# Side-chain substitutions in a minibinder against an ArsR-type helix-turn-helix protein

## The starting design

The starting design is a helical minibinder of 70 residues, modelled against a bacterial HTH arsR-type domain-containing protein. All structures and binding effects are computational predictions, with no experimental measurements behind them.

Target sequence: MNKEMATKVFESLASGIRLDVWRLLVKAGLEGRVAGELASELDIAPNTLSFHLKAMLNTGLLSVEQEGRFLRYRANIPLMLDVIAYLTEECCAGHPEACGVMRAESACSPHVLPAQPCCTKE

Starting binder sequence: SEAARQRILQALLDRGFNLMNQISYVELRIRKNAPVGDKARDRALRRRLRILMAALGDTQRKISIVKAMQ

The predicted pose of the binder on its target:
């Protein structure tokens, strides 16, 4: 993960529709969703959704698998975890315990996301 | 030329991508309409599905032809 790749991820998510797609696919987990399900849930035209899905595939935020005449989409959660790690690496100014306290009190607890590199030292 | 061939191939792949997404949407609408029992809507949706499936089949044949030209 580097600055250029992280920037592309944020640019791709700078859209209400693409954020909604991302969140629906995270909620779907390993099962994923076909485009018809996404278009129906978001109440948008299939061609509009396809434009956004292609953009998200090009940045690597989604993966796609062909199931006969359908395409099934999944969120690339490992990529997002790498972005979070990139943003938080070398944090805390040498005080990893302070980072741990802040995270334990947040909605992003260690039970949801693994400890960040800056918070796993010691 | 090879550049022209690659542009044609990419356009066909994009068309197939869009068709497969549209097909999944129409099939979902058919399933949602089944308990409603609207026969006119069912016929219209199945007609659209046939058109999309024929277009996908044609697109896939063209992709095969363009790939074989290598």
């Amino acid at each position: 993960m580097n600055k250029e790749m992280a920037t592309k991820v944020f640019e791709s998510l700078a859209s209400g529709i693409r954020l909604d797609v991302w969140r629906l696919l995270v909620k779907a987990g390993l099962e994923g969703r076909v485009a018809g399900e996404l278009a129906s849930e978001l109440d948008i035209a299939p061609n509009t959704l396809s434009f956004h899905l292609k953009a998200m595939l090009n940045t690597g935020l989604l993966s796609v698998e062909q199931e006969g005449r359908f395409l099934r989409y999944r969120a690339n959660i490992p990529l997002m975890l790498d972005v979070i790690a990139y943003l938080t690496e070398e944090c805390c100014a040498g005080h990893p315990e302070a980072c741990g306290v802040m995270r334990a009190e947040s909605a992003c607890s260690p039970h949801v996301l693994p400890a960040q590199p800056c918070c796993t030292k010691e | 030329s090879e550049a022209a061939r690659q542009r044609i191939l990419q356009a066909l792949l994009d068309r197939g991508f869009n068709l497969m997404n549209q097909i999944s949407y129409v099939e979902l609408r058919i399933r949602k309409n089944a308990p409603v029992g609207d026969k006119a809507r069912d016929r219209a949706l199945r007609r659209r599905l046939r058109i999309l499936m024929a277009a996908l089949g044609d697109t896939q044949r063209k992709i095969s032809i363009v790939k074989a030209m290598q």

The binder's first helix supplies most of the interface. Its Asp14 forms a salt bridge with target Lys54, and its Phe17 lies against target Ser50, Lys54, Leu57, Leu71 and Tyr73. In the middle, binder Asn21 and Ser24 make hydrogen bonds, and binder Tyr25 covers the target surface around Gly36 and Pro46. Binder Met20, Ile23 and Glu27 gather around the target's loop residue Arg69, as do Met53 and Leu56 from the binder's second helix.

Each variant mutates the binder and is compared with the working design, the best sequence up to that point.

## p.Asn21Trp

For the p.Asn21Trp variant, predicted affinity declines sharply. Binder Asn21 rests against target Ala35 and hydrogen-bonds to target Ser50 and Tyr73, whereas the variant has no reliable bound arrangement. The indole is probably too large for this polar site, and asparagine stays.

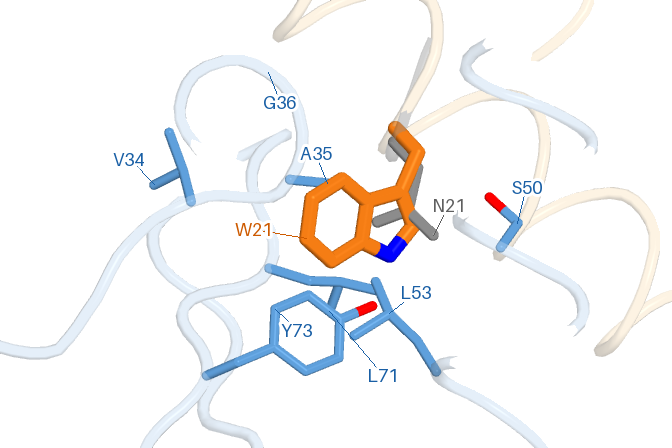
The p.Asn21Trp variant is laid onto the earlier pose, with the old side chain gray, the new one orange and target residues, including Ala35, Ser50 and Tyr73, blue. Throughout, dashed lines are the polar contacts of just the one model drawn; the text goes by what most predictions agree on, which may be fewer bonds.

## p.Tyr25Ala

As far as predicted binding goes, p.Tyr25Ala is highly detrimental. The binder's tyrosine covers target Gly36, Ala39 and Pro46, and without it the complex cannot be modelled with confidence. A methyl group presumably leaves this patch exposed. The mutation is dropped.

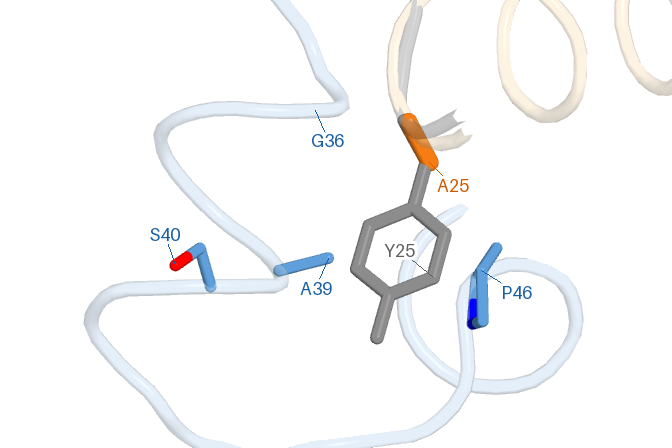
The p.Tyr25Ala variant is laid onto the earlier pose beside target Gly36, Ala39 and Pro46.

## p.Asn18Gln + p.Glu27Tyr

What p.Asn18Gln + p.Glu27Tyr produces is much weaker predicted binding. Binder Asn18 only grazes target Ser50, while binder Glu27 pairs with target Arg69 and leans on target Phe70. The variant's placement is uncertain, so neither mutation can be singled out, and neither is kept.

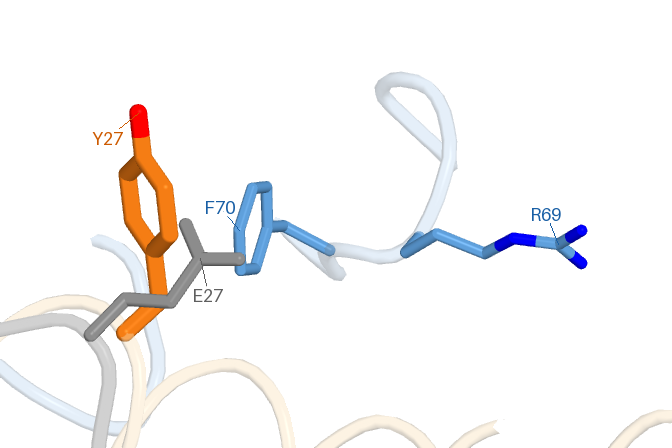
The p.Glu27Tyr mutation is shown with target Arg69 and Phe70.

## p.Phe17Trp + p.Lys32Glu

For p.Phe17Trp + p.Lys32Glu, computed affinity declines. Binder Trp17 occupies much the same site as phenylalanine and hydrogen-bonds to target Tyr73, and binder Glu32 retains the bond to target Ser40. Elsewhere, binder Leu28 reaches target Gly36, but binder Asn21 loses its bond to target Ser50 and binder Ile23 leaves target Phe70. The larger ring may displace the helix, although the charge reversal could also contribute. The working design is unchanged.

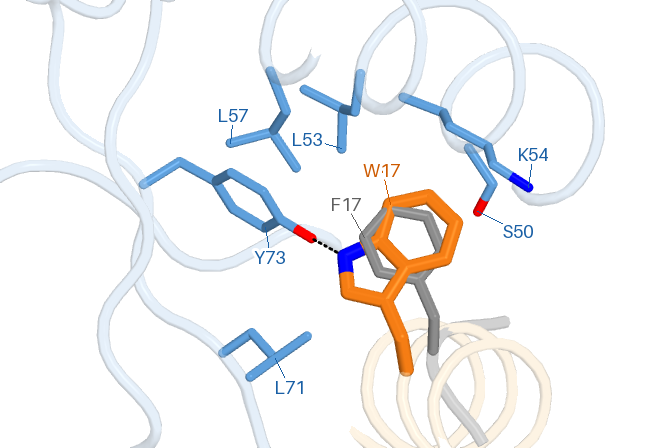
The p.Phe17Trp mutation is shown among target Ser50, Lys54, Leu71 and Tyr73.

## p.Phe17Gln + p.Asn21Tyr

In terms of modelled binding, p.Phe17Gln + p.Asn21Tyr is strongly detrimental, and no dependable complex emerges. Glutamine brings a polar amide to the patch around target Leu57 and Leu71, while tyrosine puts a ring where a small amide bonds to target Ser50 and Tyr73. Either mismatch could be responsible, and both mutations are discarded.

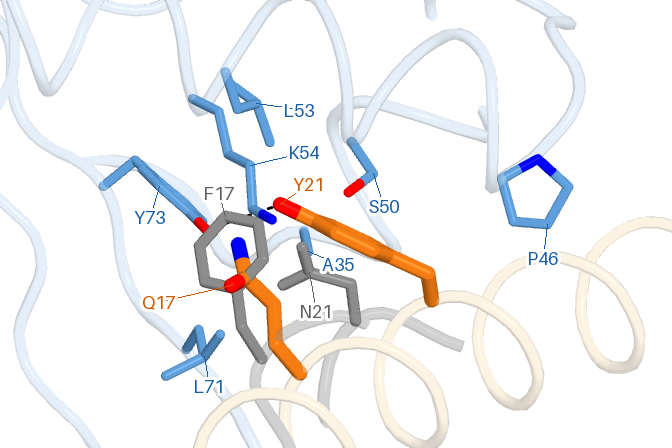
The p.Phe17Gln + p.Asn21Tyr pair is shown with target Ala35, Ser50, Leu71 and Tyr73.

## p.Asn21His + p.Gln22Arg

The p.Asn21His + p.Gln22Arg pair is predicted to produce far weaker binding, again without a trustworthy placement. Binder Gln22 has only a marginal contact with target Asn47 to lose. Even a modest polar ring may therefore fit poorly in place of binder Asn21, though the arginine's effect is not isolated. The starting sequence remains the working design.

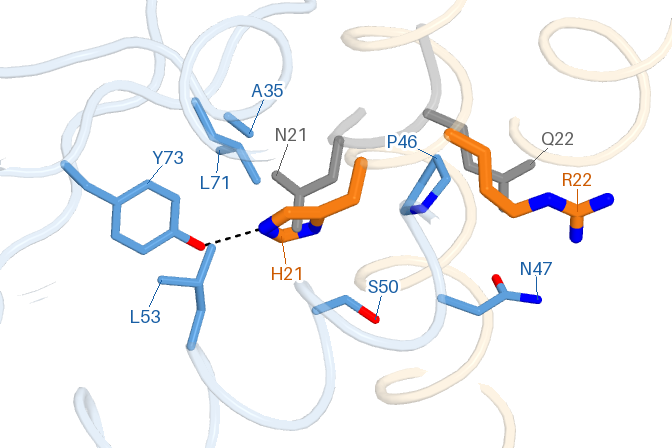
The p.Asn21His + p.Gln22Arg pair is shown with target Pro46, Asn47, Ser50 and Tyr73.

## p.Gln22Thr

For the p.Gln22Thr variant, predicted affinity improves. Where glutamine merely brushes target Asn47, threonine sits against target Pro46. Its short, branched side chain plausibly offers the proline ring a nonpolar partner, extending the patch covered by binder Tyr25. This variant becomes the working design.

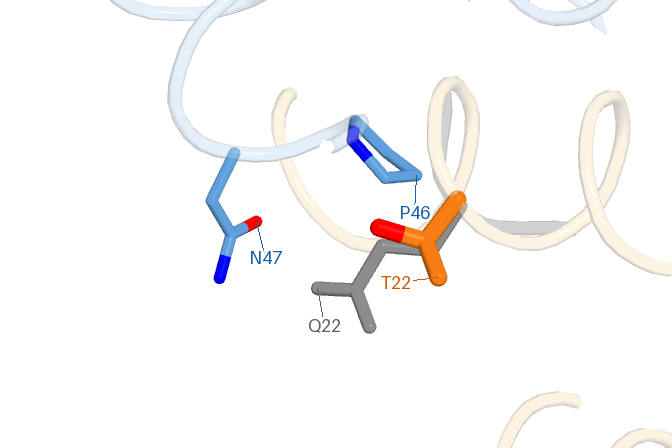
The p.Gln22Thr mutation is shown beside target Pro46 and Asn47.

## p.Gly16Glu + p.Thr22Gln

As far as computed binding goes, p.Gly16Glu + p.Thr22Gln is detrimental. Binder position 16 makes no persistent target contact with either residue. Glutamine at binder position 22 trades the contact with target Pro46 for a hydrogen bond to target Asn47. That exchange may be unfavorable here, but an indirect effect of the glutamate cannot be excluded. Neither mutation is retained.

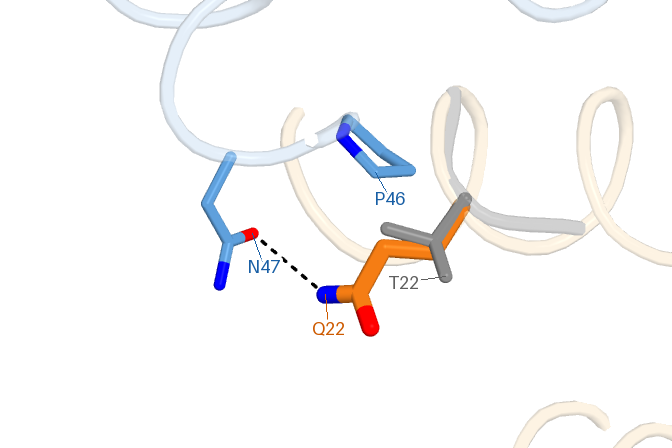
The p.Thr22Gln mutation is shown beside target Pro46 and Asn47.

## p.Thr22Phe + p.Tyr25Leu

What p.Thr22Phe + p.Tyr25Leu produces is far weaker modelled binding. Binder Phe22 still meets target Pro46, and binder Leu25 reaches target Gly36 and Pro46 but no longer Ala39. Leucine may cover this surface less well than a flat ring, although so small a contact change does not fully explain the loss. The pair is set aside.

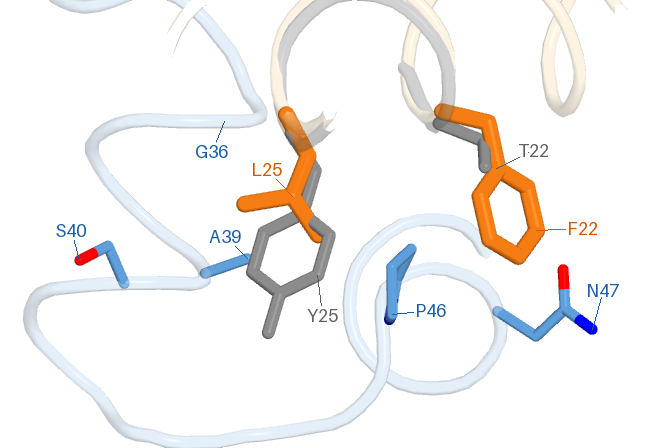
The p.Thr22Phe + p.Tyr25Leu pair is shown with target Gly36, Ala39 and Pro46.

## p.Ser24Met + p.Lys32Tyr

For p.Ser24Met + p.Lys32Tyr, expected affinity falls steeply, and the binder finds no well-defined position. In the working design, Ser24 lies against target Val34 and Phe70 and hydrogen-bonds to the backbone of target Gly36, while binder Lys32 bonds to target Ser40. Methionine lacks the hydroxyl and probably crowds this close approach, though the tyrosine may share the blame. Both original residues stay.

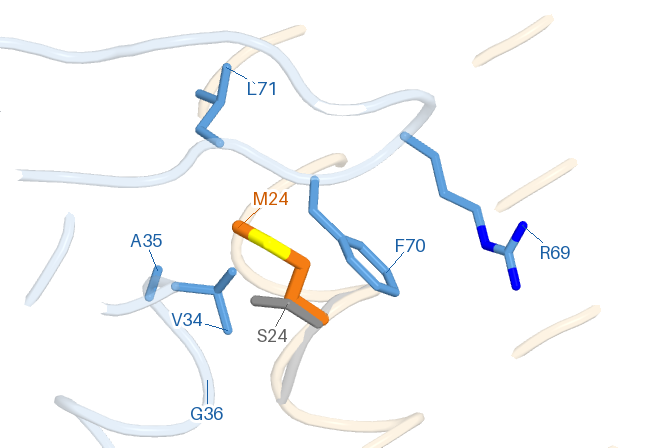
The p.Ser24Met mutation is laid onto the earlier pose near target Val34, Gly36 and Phe70.

## p.Phe17Met + p.Met53Asp

For predicted binding to the target, p.Phe17Met + p.Met53Asp is beneficial. Binder Met17 keeps contact with target Lys54 and Leu71, a smaller footprint than the ring's, and binder Asp14 now also nestles against that lysine. On the second helix, binder Asp53 stays against target Arg69 and adds a salt bridge to it. Charge pairing is a plausible source of the gain, but the mutations are not tested separately. Both join Thr22 in the working design.

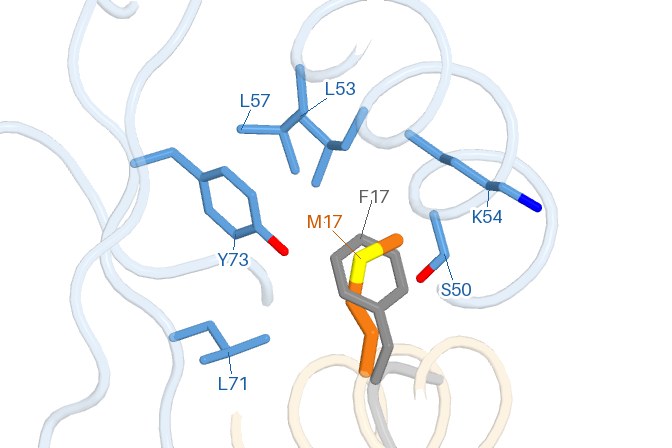
The p.Phe17Met mutation is shown among target Lys54, Leu57, Leu71 and Tyr73.

## p.Met20Tyr + p.Tyr25Met

The p.Met20Tyr + p.Tyr25Met pair yields much weaker computed binding, with no credible docked structure. Binder Met20 normally fits against target Gln66, Arg69 and Leu71, where a rigid ring may be hard to accommodate. Methionine at binder position 25 also removes the aromatic cover from target Gly36, Ala39 and Pro46. Neither mutation goes forward.

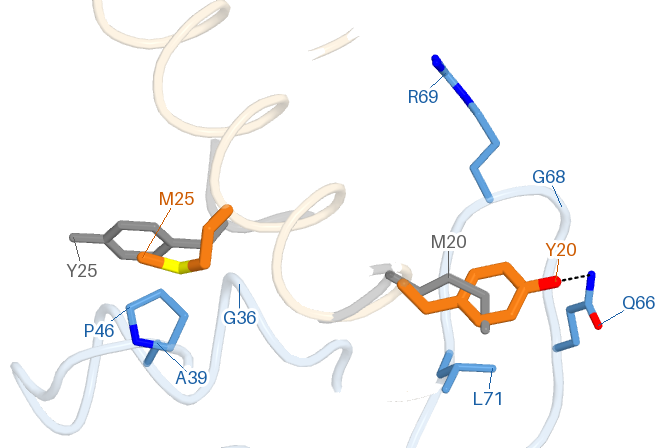
The p.Met20Tyr + p.Tyr25Met pair is shown with target Gly36, Pro46, Gln66 and Arg69.

## p.Asn21Trp + p.Leu56Asp

For p.Asn21Trp + p.Leu56Asp, modelled affinity declines severely, and the bound geometry is unresolved. The binder gives up the amide that bonds to target Ser50 and Tyr73, along with the leucine resting on target Arg69. Since p.Asn21Trp alone is very damaging in the starting design, this result says little about the aspartate. The working design stands.

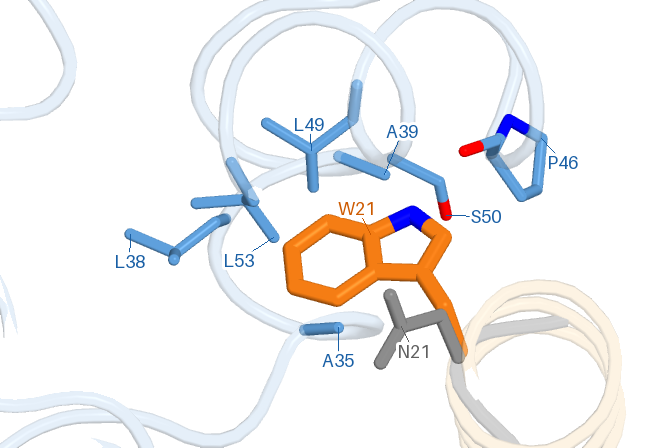
The p.Asn21Trp mutation is laid onto the earlier pose near target Ala35, Leu38, Leu49 and Ser50.

## p.Met17Phe + p.Tyr25Phe

As far as expected binding goes, p.Met17Phe + p.Tyr25Phe is detrimental. Binder Phe17 regains a broad footprint, binder Phe25 meets the same residues as tyrosine, and binder Ser24 gains contact with target Val34. However, packing is lost between binder Asp14 and target Lys54, and between binder Thr22 and target Pro46. These losses or the missing hydroxyl may outweigh the wider coverage. The binder keeps Met17 and Tyr25.

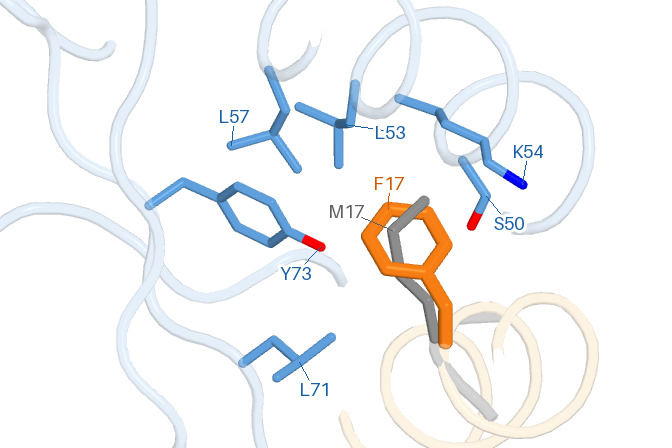
The p.Met17Phe mutation is shown among target Leu53, Lys54, Leu57 and Tyr73.

## p.Asn18Arg + p.Glu27Asp

What p.Asn18Arg + p.Glu27Asp produces is tighter predicted binding. Binder Arg18, like the asparagine before it, only skims target Asn47 and Ser50. Binder Asp27 remains against target Phe70 but lacks glutamate's salt bridge to target Arg69. The contacts do not explain the gain. Both mutations enter the working design.

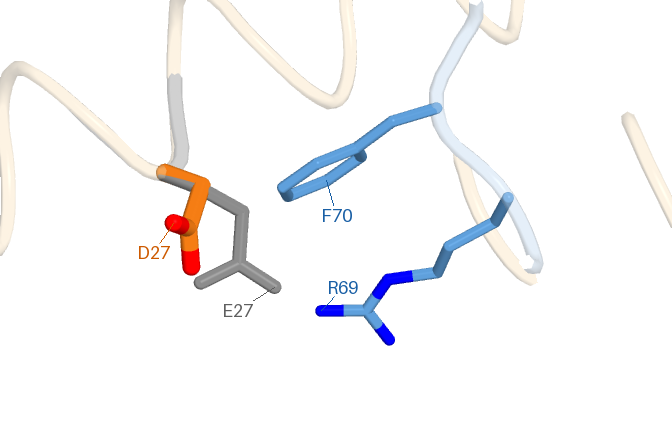
The p.Glu27Asp mutation is shown with target Arg69 and Phe70.

## p.Ile23Glu

For the p.Ile23Glu variant, computed affinity drops sharply. Binder Ile23 presses against target Arg69 and Phe70, which glutamate scarcely reaches. Binder Met20 gains contact with target Phe70, but binder Asp53 loses its packing against target Arg69. Despite the nearby positive charge, this position appears to need a nonpolar side chain. Isoleucine stays.

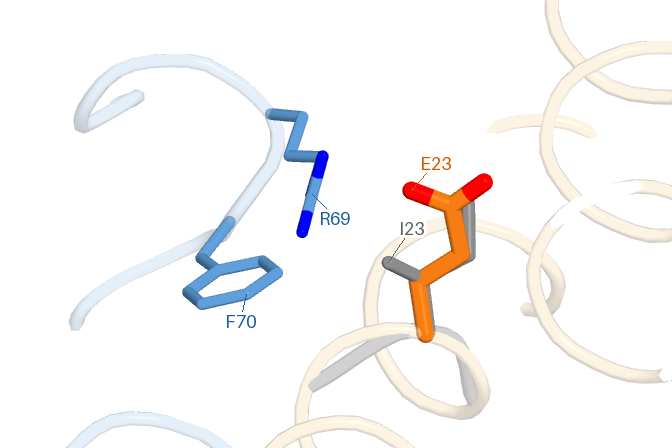
The p.Ile23Glu mutation is shown with target Arg69 and Phe70.

## p.Gln10Glu + p.Thr22Gln

In terms of predicted binding, p.Gln10Glu + p.Thr22Gln is roughly neutral. Binder position 10 has no lasting target contact before or after, and binder Gln22 again exchanges target Pro46 for a hydrogen bond to target Asn47. Threonine's advantage may depend on the surrounding sequence, or the glutamate may offset its loss. The working design is retained.

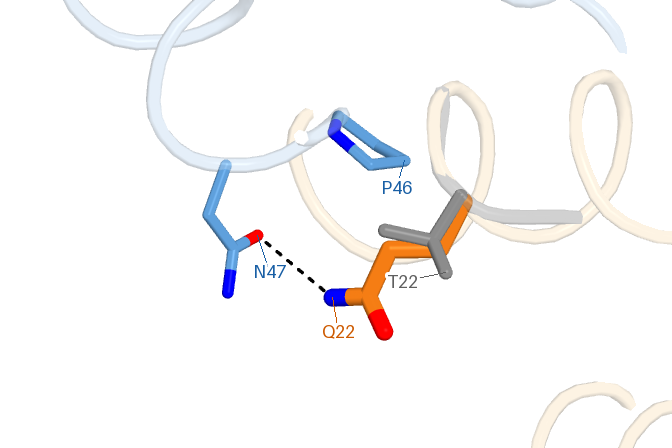
The p.Thr22Gln mutation is shown next to target Pro46 and Asn47.

## The resulting design

The best design overall carries p.Phe17Met + p.Asn18Arg + p.Gln22Thr + p.Glu27Asp + p.Met53Asp. It is predicted to bind far better than the starting design, and its interface is modelled with confidence.

Final binder sequence: SEAARQRILQALLDRGMRLMNTISYVDLRIRKNAPVGDKARDRALRRRLRILDAALGDTQRKISIVKAMQ

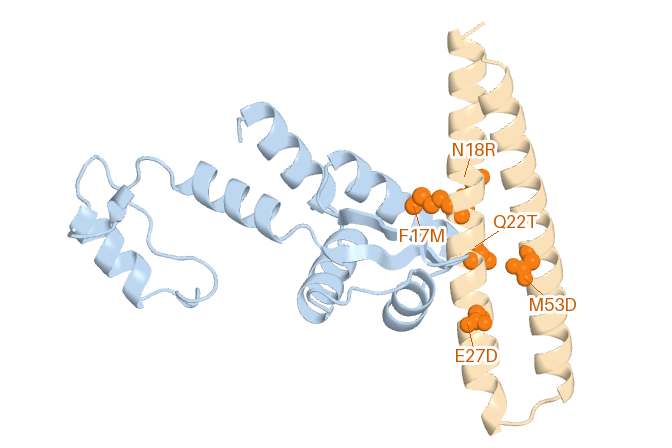
The whole final complex is shown with the target pale blue, the binder pale orange and the side chains that differ from the start as orange spheres.

## What the target wants from a binder

The predictions favor a helix with small hydrogen-bonding residues at the center of its binding face: Asn21 for target Ser50 and Tyr73, and Ser24 for the backbone of target Gly36. Larger side chains pack around them. Binder Tyr25 covers target Gly36, Ala39, Ser40 and Pro46, while binder Met17, Met20 and Ile23 supply nonpolar contact across target Lys54, Leu71, Phe70 and Arg69. A compact Thr22 on the binder suits target Pro46, though its benefit may depend on context.

Toward the edges, the favored design pairs binder Asp14 with target Lys54, and binder Lys32 with target Ser40. Binder Asp53 and Leu56 meet target Arg69, and binder Asp27 rests on target Phe70. The binder's Met17 and Asp53 are supported only as a pair, as are its Arg18 and Asp27.

The predictions argue most directly against a bulky ring at binder position 21, truncation of Tyr25 and an acidic residue at position 23. With less certainty, because other mutations accompany them, they also disfavor other replacements of binder Tyr25, a long side chain at position 24, and large rings at positions 17 and 20.